Student: The surface this nanobody covers on a Bacteroidota thioredoxin is mostly loops, around the Trp-Cys-Gly-Pro-Cys motif.

The target is: METFDDIIKGDKPVLVDFFATWCGPCKVLSPTVEALGKELAGQVRVLKIDVDKNEALARQLRIQSVPTLIIFKKGEIVWRSSGVMDYGSLLQKVQSYID

The starting binder is: QVQLVESGGALVQPGGSLRLSCAASGFTSGKYAWRWYRQAPGKEREWVAGIDWDGSDTSYEDSVEGRFTISRDDARNTVYLQMNSLKPEDTAVYYCTKLQLYKVMIRFDDYWGQGTQVTVSS

Modelled complex:
């Protein structure tokens, strides 16, 4: 089974959406992240991580709000942002990390 | 000064019910979500339930879903946890948190009360 560490160390950028199921703003962002993942299929990997069910990882990454988006490239955080973000802005940001 | 005061914990038999309350004071005006956590001896604190700022969404940890219900009373600045069909594994100190909604996110705060002890024992 592929671990979180295995995924973020791959050759493609990884966009991770940290969310909670009781979080209204997270539900607003979710369709945006899903649509982006479909648009960039094969070029970026998209993960959604429930912070309540992954408390240790959320603490390790210092997730202090939801939703929080993090882009990993070759195992390293290259960008993070908290709060709802529109599709065009997110797409432009993610594309900037695709080689 | 921010305060969270949990109450309602007791000793109950398996299958019993309890209603926990958490009253908040000293928080700035705004829209807030609430969560319940619990901590059993020797374990890390774990999330139990959450409710959105307007009450429209609730969610529960898998082992309590169907047995526990979170609700809120904004006029009293209080969150509740109705616990039914209690099991020995529900034994823990229960804590609430109150989380401010900003325009596009909910921030996690580090304010904790003393908690309230729930003991489920035959």
């Amino acid at each position: 089974m592929e671990t979180f560490d295995d995924i973020i160390k791959g050759d493609k950028p990884v966009l991770v959406d940290f969310f909670a199921t009781w979080c209204g703003p997270c539900k607003v962002l979710s369709p945006t992240v899903e649509a982006l993942g479909k648009e960039l299929a094969g070029q970026v990997r998209v993960l959604k991580i429930d912070v309540d069910k992954n408390e240790a990882l959320a603490r390790q990454l210092r997730i202090q709000s939801v939703p929080t988006l993090i882009i990993f490239k070759k195992g390293e955080i290259v960008w993070r942002s908290s709060g709802v973000m529109d599709y065009g802005s997110l797409l432009q940001k993610v594309q900037s990390y695709i080689d | 000064q921010v305060q969270l005061v949990e109450s309602g914990g007791a000793l109950v038999q398996p299958g019993g019910s309890l209603r926990l309350s958490c009253a908040a004071s000293g928080f700035t005006s705004g829209k807030y979500a609430w969560r319940w956590y619990r901590q059993a001896p020797g374990k890390e604190r774990e999330w139990v339930a959450g409710i959105d700022w307007d009450g429209s969404d609730t969610s529960y940890e898998d082992s309590v879903e169907g047995r526990f219900t979170i609700s809120r009373d904004d006029a009293r600045n209080t969150v509740y946890l109705q616990m039914n069909s209690l099991k020995p594994e529900d034994t823990a100190v229960y804590y609430c948190t109150k989380l401010q909604l900003y325009k596009v996110m909910i921030r996690f705060d580090d304010y904790w009360g003393q908690g309230t002890q729930v003991t489920v024992s035959s």

How should I read the comparisons?

Tutor: Every structure and outcome here is computed, and none is measured. Each round makes one swap in the running best and is judged against it. Numbering is sequential along each chain and follows no antibody scheme.

Student: Explain what R35H does to binding.

Tutor: It greatly impairs predicted binding. Arg35, in the binder's CDR1, lies against target Trp22 and forms a salt bridge with target Asp52. With histidine there is no reliable bound arrangement to inspect, though a short, rigid ring may fit poorly here.

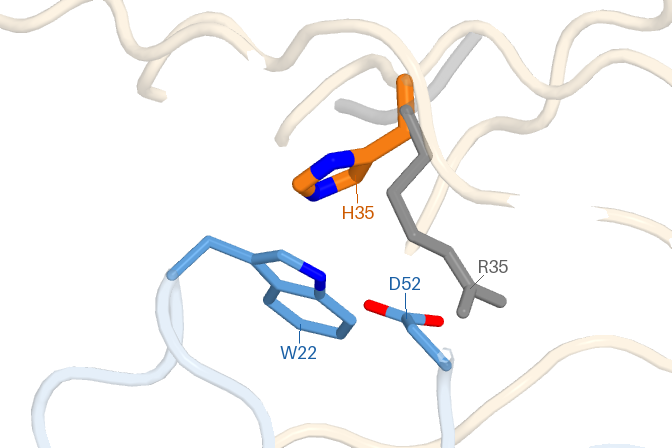
R35H beside target Trp22 and Asp52, with the old side chain gray, the new one orange and target residues blue. Dashes in these pictures mark polar contacts in a single prediction; some don't hold up in repeat predictions, and the text doesn't count them.

Student: Is I106Y likely to be harmful?

Tutor: No, it is predicted to be highly beneficial, and it becomes the running best. Like isoleucine, this CDR3 tyrosine touches target Trp22, Cys23 and Pro25 and makes a backbone hydrogen bond with Val66. Its broad ring may cover that patch more fully. Binder Asp57 also gains contact with target Trp22, and binder Met105 with target Gly83.

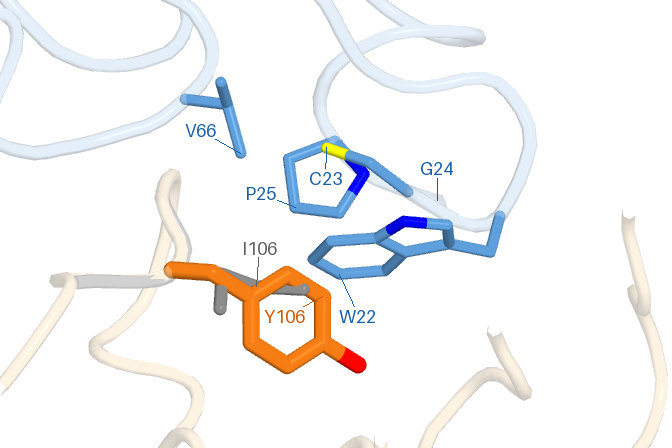
I106Y with target Trp22, Cys23, Pro25 and Val66.

Student: Does F108Q raise, lower or preserve binding?

Tutor: It lowers predicted binding sharply. Phe108 in CDR3 nestles against target Val51 and the stretch from Ile63 to Val66, bonding backbone to backbone with Gln64. The glutamine variant cannot be placed with confidence, perhaps because a polar amide suits those greasy side chains poorly.

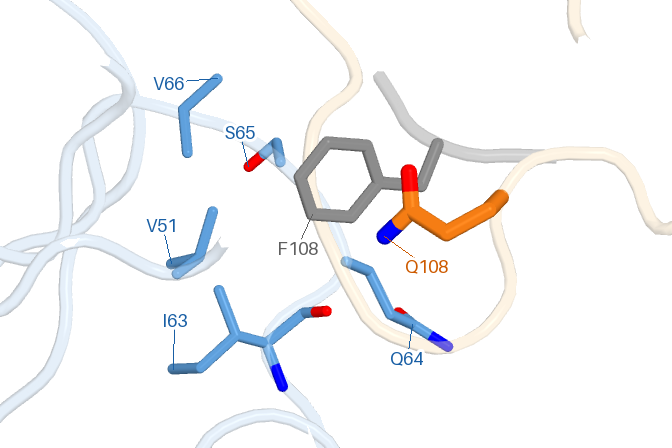
F108Q laid onto the earlier design's pose, with target Val51 and Ile63 to Val66.

Student: Could F108R give a tighter hold?

Tutor: No, a far looser hold is expected, again without a dependable pose. Arginine would bring a charge to where the phenyl ring meets target Val51, Ile63 and Val66, which is probably costly.

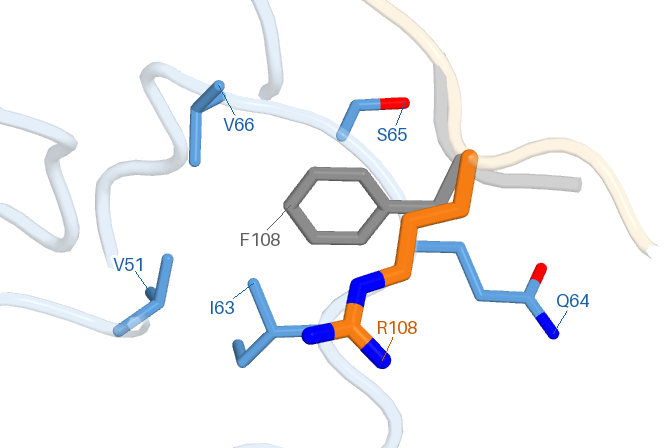
F108R with target Val51 and Ile63 to Val66.

Student: What's M105N likely to do to binding?

Tutor: The prediction is that it diminishes it. Met105 in CDR3 rests on target Ser82 and Gly83, whereas asparagine touches Ser65 and hydrogen-bonds to Ser82. The new bond apparently fails to repay the loss of nonpolar packing.

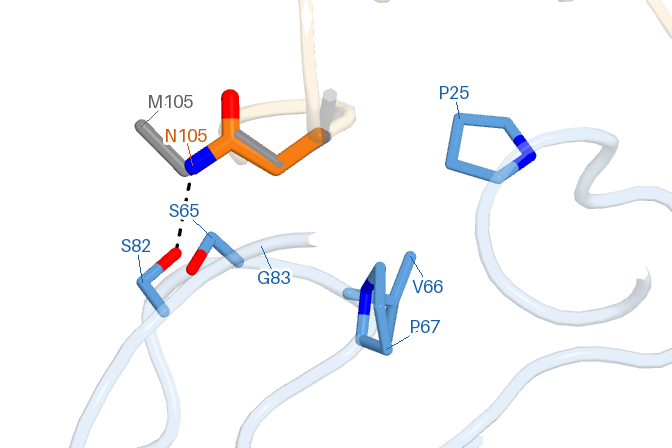
M105N with target Ser65, Ser82 and Gly83.

Student: Explain the effect of R107S.

Tutor: It impairs modelled binding. Either residue at this CDR3 position only grazes target Gln64 and Ser65, so the contacts don't explain the drop.

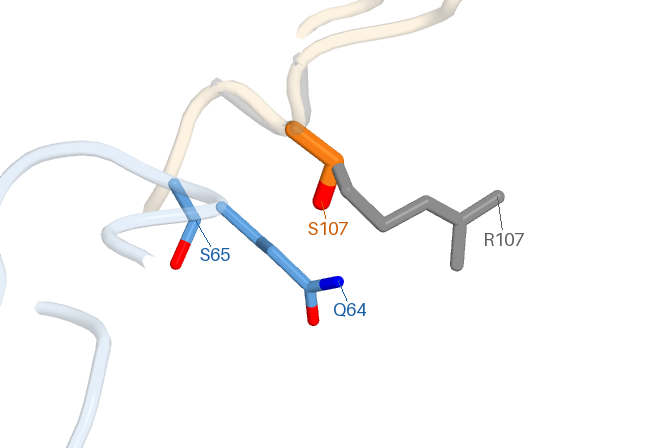
R107S beside target Gln64 and Ser65.

Student: Is Y106L likely to hurt?

Tutor: Yes, it is predicted to be very harmful. The binder's tyrosine covers target Trp22, Cys23 and Pro25, while leucine yields no trustworthy complex. Since isoleucine also trails tyrosine, being hydrophobic seems insufficient here, and the ring's size or shape may matter.

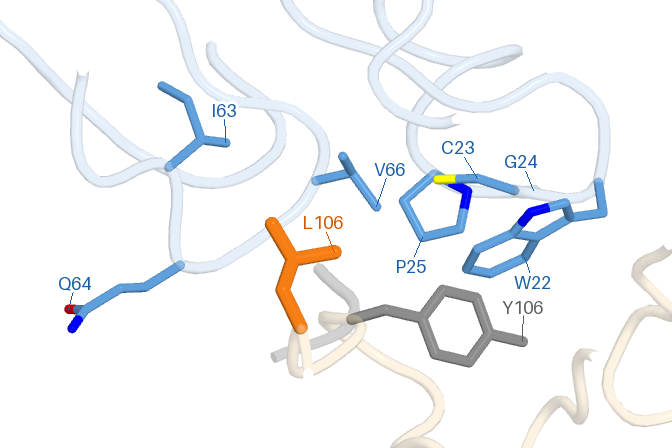
Y106L laid onto the earlier design's pose, with target Trp22, Cys23, Pro25 and Val66.

Student: Tell me whether D57I raises, lowers or preserves binding.

Tutor: It raises computed binding and joins Tyr106 in the running best. This CDR2 position still touches target Trp22 and Lys27 but gives up its salt bridge to the lysine. Isoleucine may better suit the tryptophan ring and the lysine's hydrocarbon stem.

Other shifts could contribute. Binder Tyr37 gains a hydrogen bond to target Asp52, and binder Ser59 gains one to the backbone of Trp22. Meanwhile the binder's own Asp52 stops packing against Trp22, and its Asp62 loses a salt bridge with target Lys53.

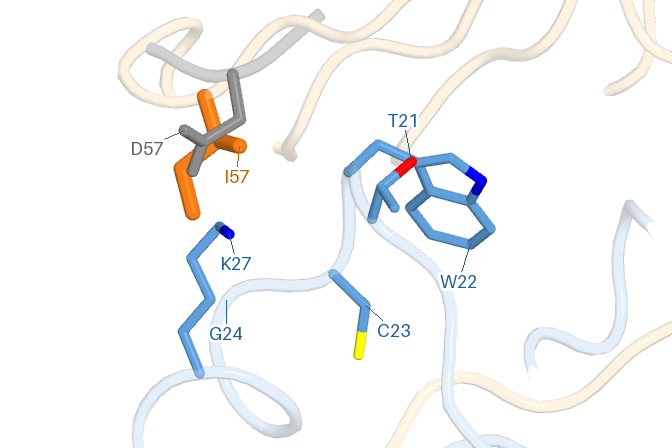
D57I with target Trp22 and Lys27.

Student: Could V104S tighten the hold?

Tutor: Yes, a tighter hold is predicted, and the swap is carried forward. Val104 in CDR3 sits against target Gly83 and Val84, sharing a backbone hydrogen bond with the latter. Serine loses the Gly83 contact but still touches Val84 and hydrogen-bonds to its backbone. A small polar residue may be more comfortable beside that backbone.

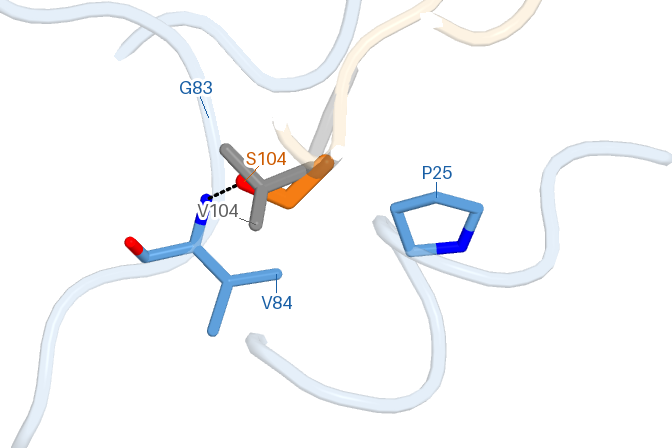
V104S with target Pro25, Gly83 and Val84.

Student: What's R35Y likely to do?

Tutor: It is expected to diminish binding. Tyrosine keeps contact with target Trp22, but target Asp52 loses both the salt bridge and its bond to binder Tyr37. Binder Phe108 also trades target Ile63 for Trp22. As with histidine, a stiff ring may be awkward here.

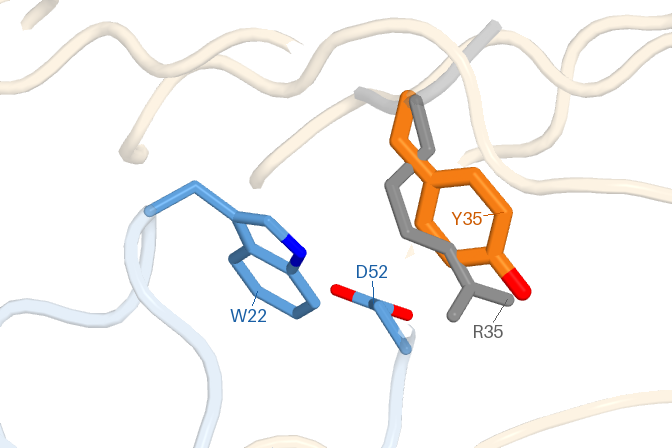
R35Y beside target Trp22 and Asp52.

Student: Explain what M105I does.

Tutor: It leaves predicted binding about unchanged, so methionine stays. Isoleucine drops target Ser65 but retains Ser82 and Gly83, while binder Ser104 exchanges its links to target Val84 for contact with Pro25. Set beside asparagine, this suggests that position 105 prefers a nonpolar side chain.

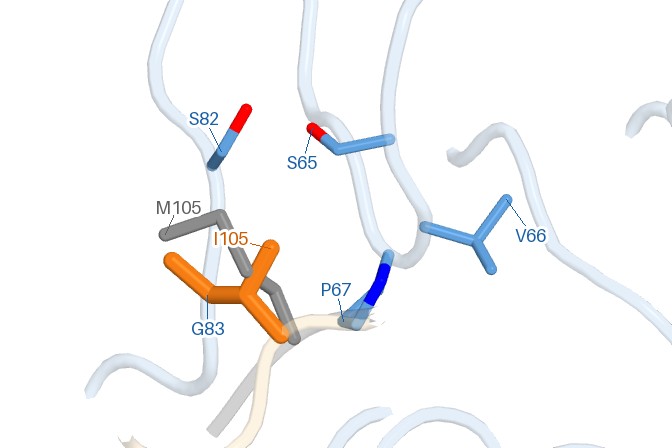
M105I with target Ser65, Ser82 and Gly83.

Student: Is G50R likely to be harmful?

Tutor: Yes, severely so in the predictions. Gly50 in CDR2 only brushes target Trp22, and the arginine variant has no convincing placement. There is probably too little room for a long, charged side chain.

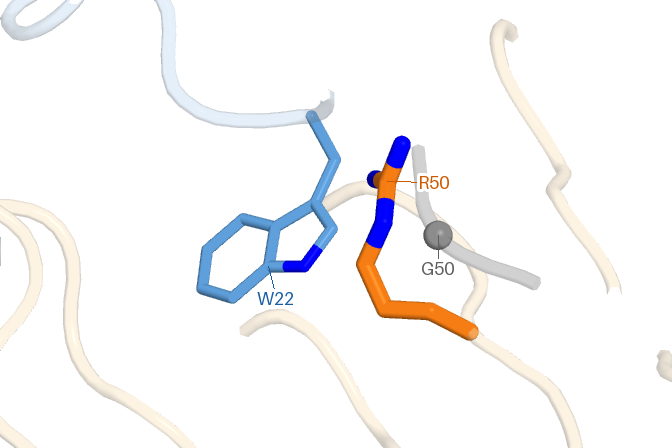
G50R beside target Trp22.

Student: Does R35K raise, lower or preserve binding?

Tutor: It preserves modelled binding, and the running best stands. Lysine keeps the contact with target Trp22 and the salt bridge with target Asp52, although binder Tyr37 loses its hydrogen bond. One long, flexible cation seems able to replace another.

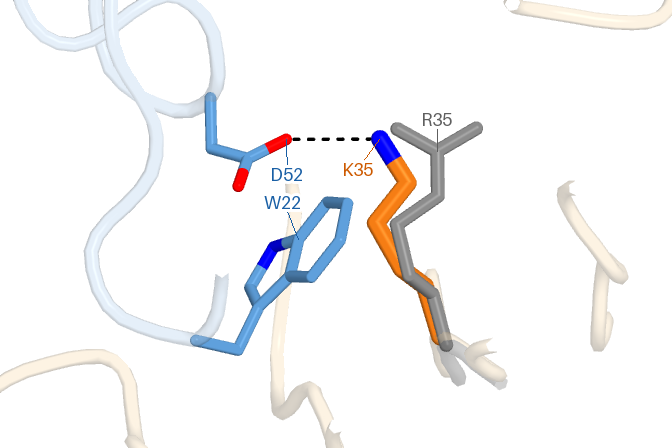
R35K beside target Trp22 and Asp52.

Student: Could R35M give a tighter hold?

Tutor: No, the computed hold stays similar, so arginine remains. Methionine lies against target Trp22, but the salt bridge and binder Tyr37's bond to target Asp52 both go. Binder Phe108 again trades target Ile63 for Trp22. Tyrosine at 35 shares these changes and fares worse, so flexible shape may matter more than charge. New salt bridges, from binder Glu44 to target Arg59 and binder Asp62 to target Lys53, could also compensate.

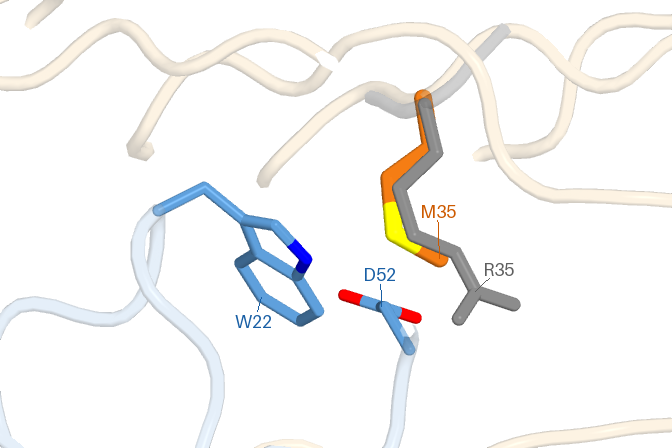
R35M beside target Trp22 and Asp52.

Student: What's A33F likely to do to binding?

Tutor: It is predicted to diminish it greatly. Both residues at this CDR1 position touch target Trp22, and binder Phe108 now does too, but binder Ile57 loses that contact. Binder Arg35 loses its salt bridge, and binder Asp52 its hydrogen bond to target Gly24. The bulky ring probably pushes its neighbours out of position.

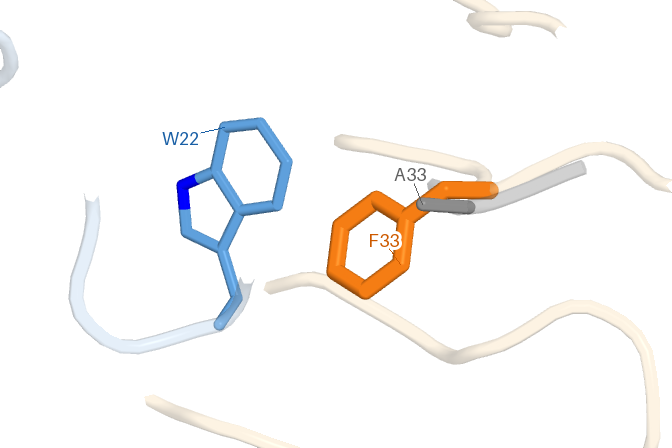
A33F beside target Trp22.

Student: Explain what D52E in the binder does.

Tutor: It leaves expected binding much the same and isn't kept. Glutamate preserves this CDR2 residue's hydrogen bond to the backbone of target Gly24 and adds some packing there. The extra length seems to be tolerated.

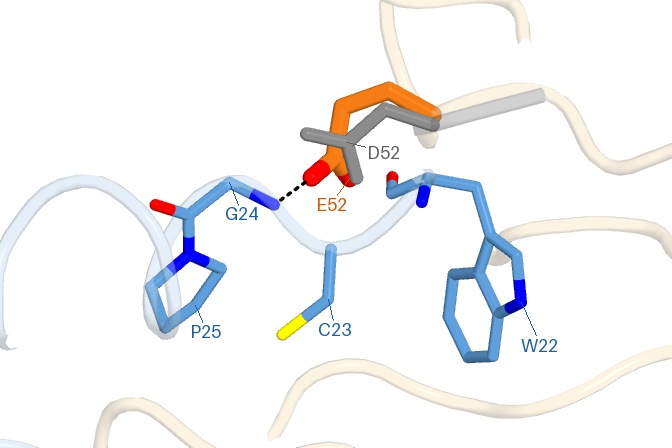
D52E with target Trp22 to Pro25.

Student: Is F108L likely to do harm?

Tutor: No, it is predicted to be neutral, and phenylalanine stays. Leucine no longer reaches target Val51 but keeps the contacts from Ile63 to Val66 and the backbone bond with Gln64. Given glutamine and arginine, this site appears to need hydrophobic bulk, though not necessarily a ring.

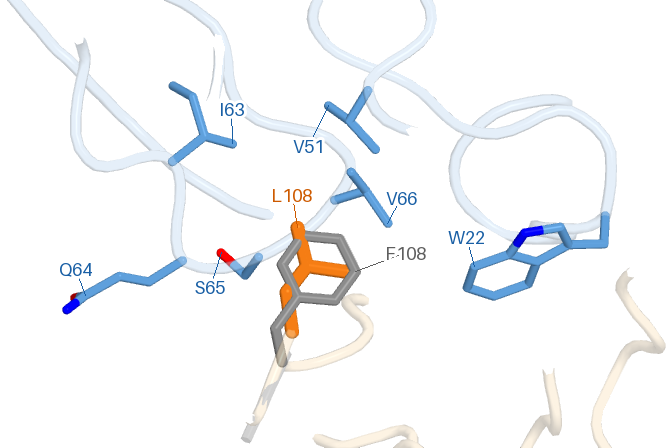
F108L with target Trp22, Val51 and Ile63 to Val66.

Student: Indicate whether D52A raises, lowers or preserves binding.

Tutor: It preserves predicted binding, leaving the running best as it is. Alanine gives up the bond to target Gly24 and merely skims Trp22. Binder Ser59 loses its bond to that tryptophan's backbone, while binder Trp47 gains one to target Asp52. The Gly24 bond therefore looks dispensable.

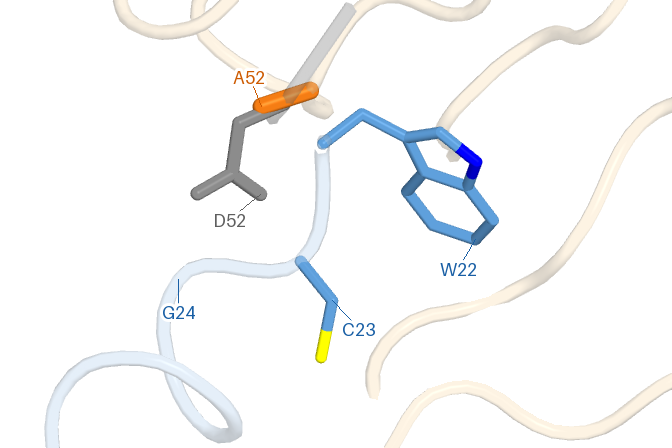
D52A with target Trp22, Cys23 and Gly24.

Student: Could K31R strengthen the hold?

Tutor: No, the modelled hold stays similar, and the swap isn't kept. Neither residue at this CDR1 position makes lasting contact with the target.

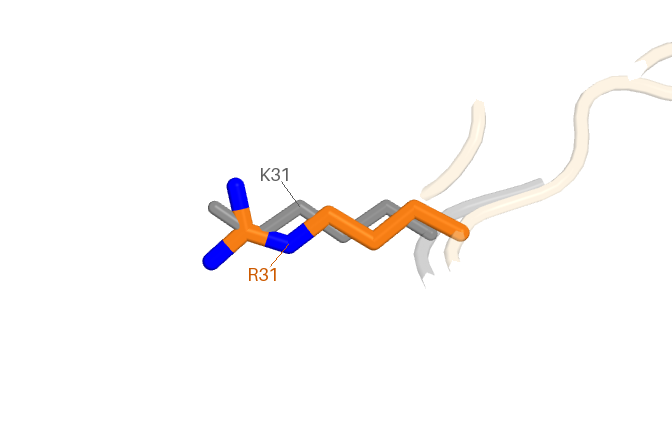
K31R, with no target residue near enough to draw.

Student: Which design ranks highest overall?

Tutor: The one carrying D57I/V104S/I106Y. It is predicted to bind far better than the start, and its interface is modelled with confidence.

Its sequence is: QVQLVESGGALVQPGGSLRLSCAASGFTSGKYAWRWYRQAPGKEREWVAGIDWDGSITSYEDSVEGRFTISRDDARNTVYLQMNSLKPEDTAVYYCTKLQLYKSMYRFDDYWGQGTQVTVSS

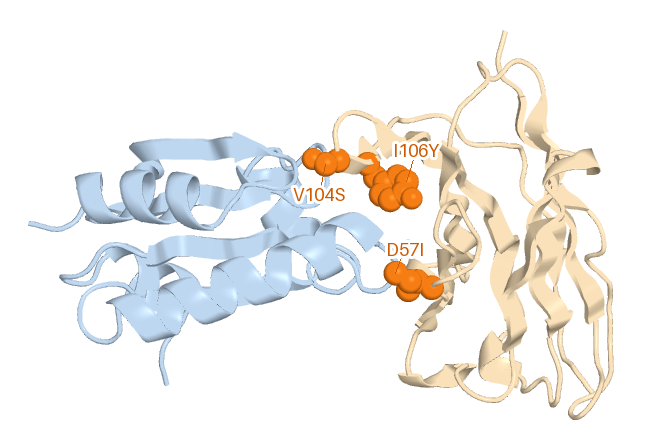
The whole final complex, with the target pale blue, the binder pale orange and side chains that differ from the start as orange spheres.

Student: So what does this target want from a binder?

Tutor: The predictions favor a CDR3 that pairs its backbone with target Gln64 and Val66. It does best with tyrosine at 106 over target Trp22, Cys23 and Pro25, and phenylalanine or leucine at 108. Alongside those, it prefers methionine or isoleucine at 105, serine over valine at 104, and arginine over serine at 107.

Around target Trp22, they favor isoleucine over aspartate at binder position 57, a long, flexible side chain at 35, and small residues at 33 and 50. Binder positions 31 and 52 tolerate the swaps tried. They disfavor rings at 35, bulk at 33 or 50, aliphatic replacements for Tyr106, and polar or charged replacements for the nonpolar residues at 105 and 108.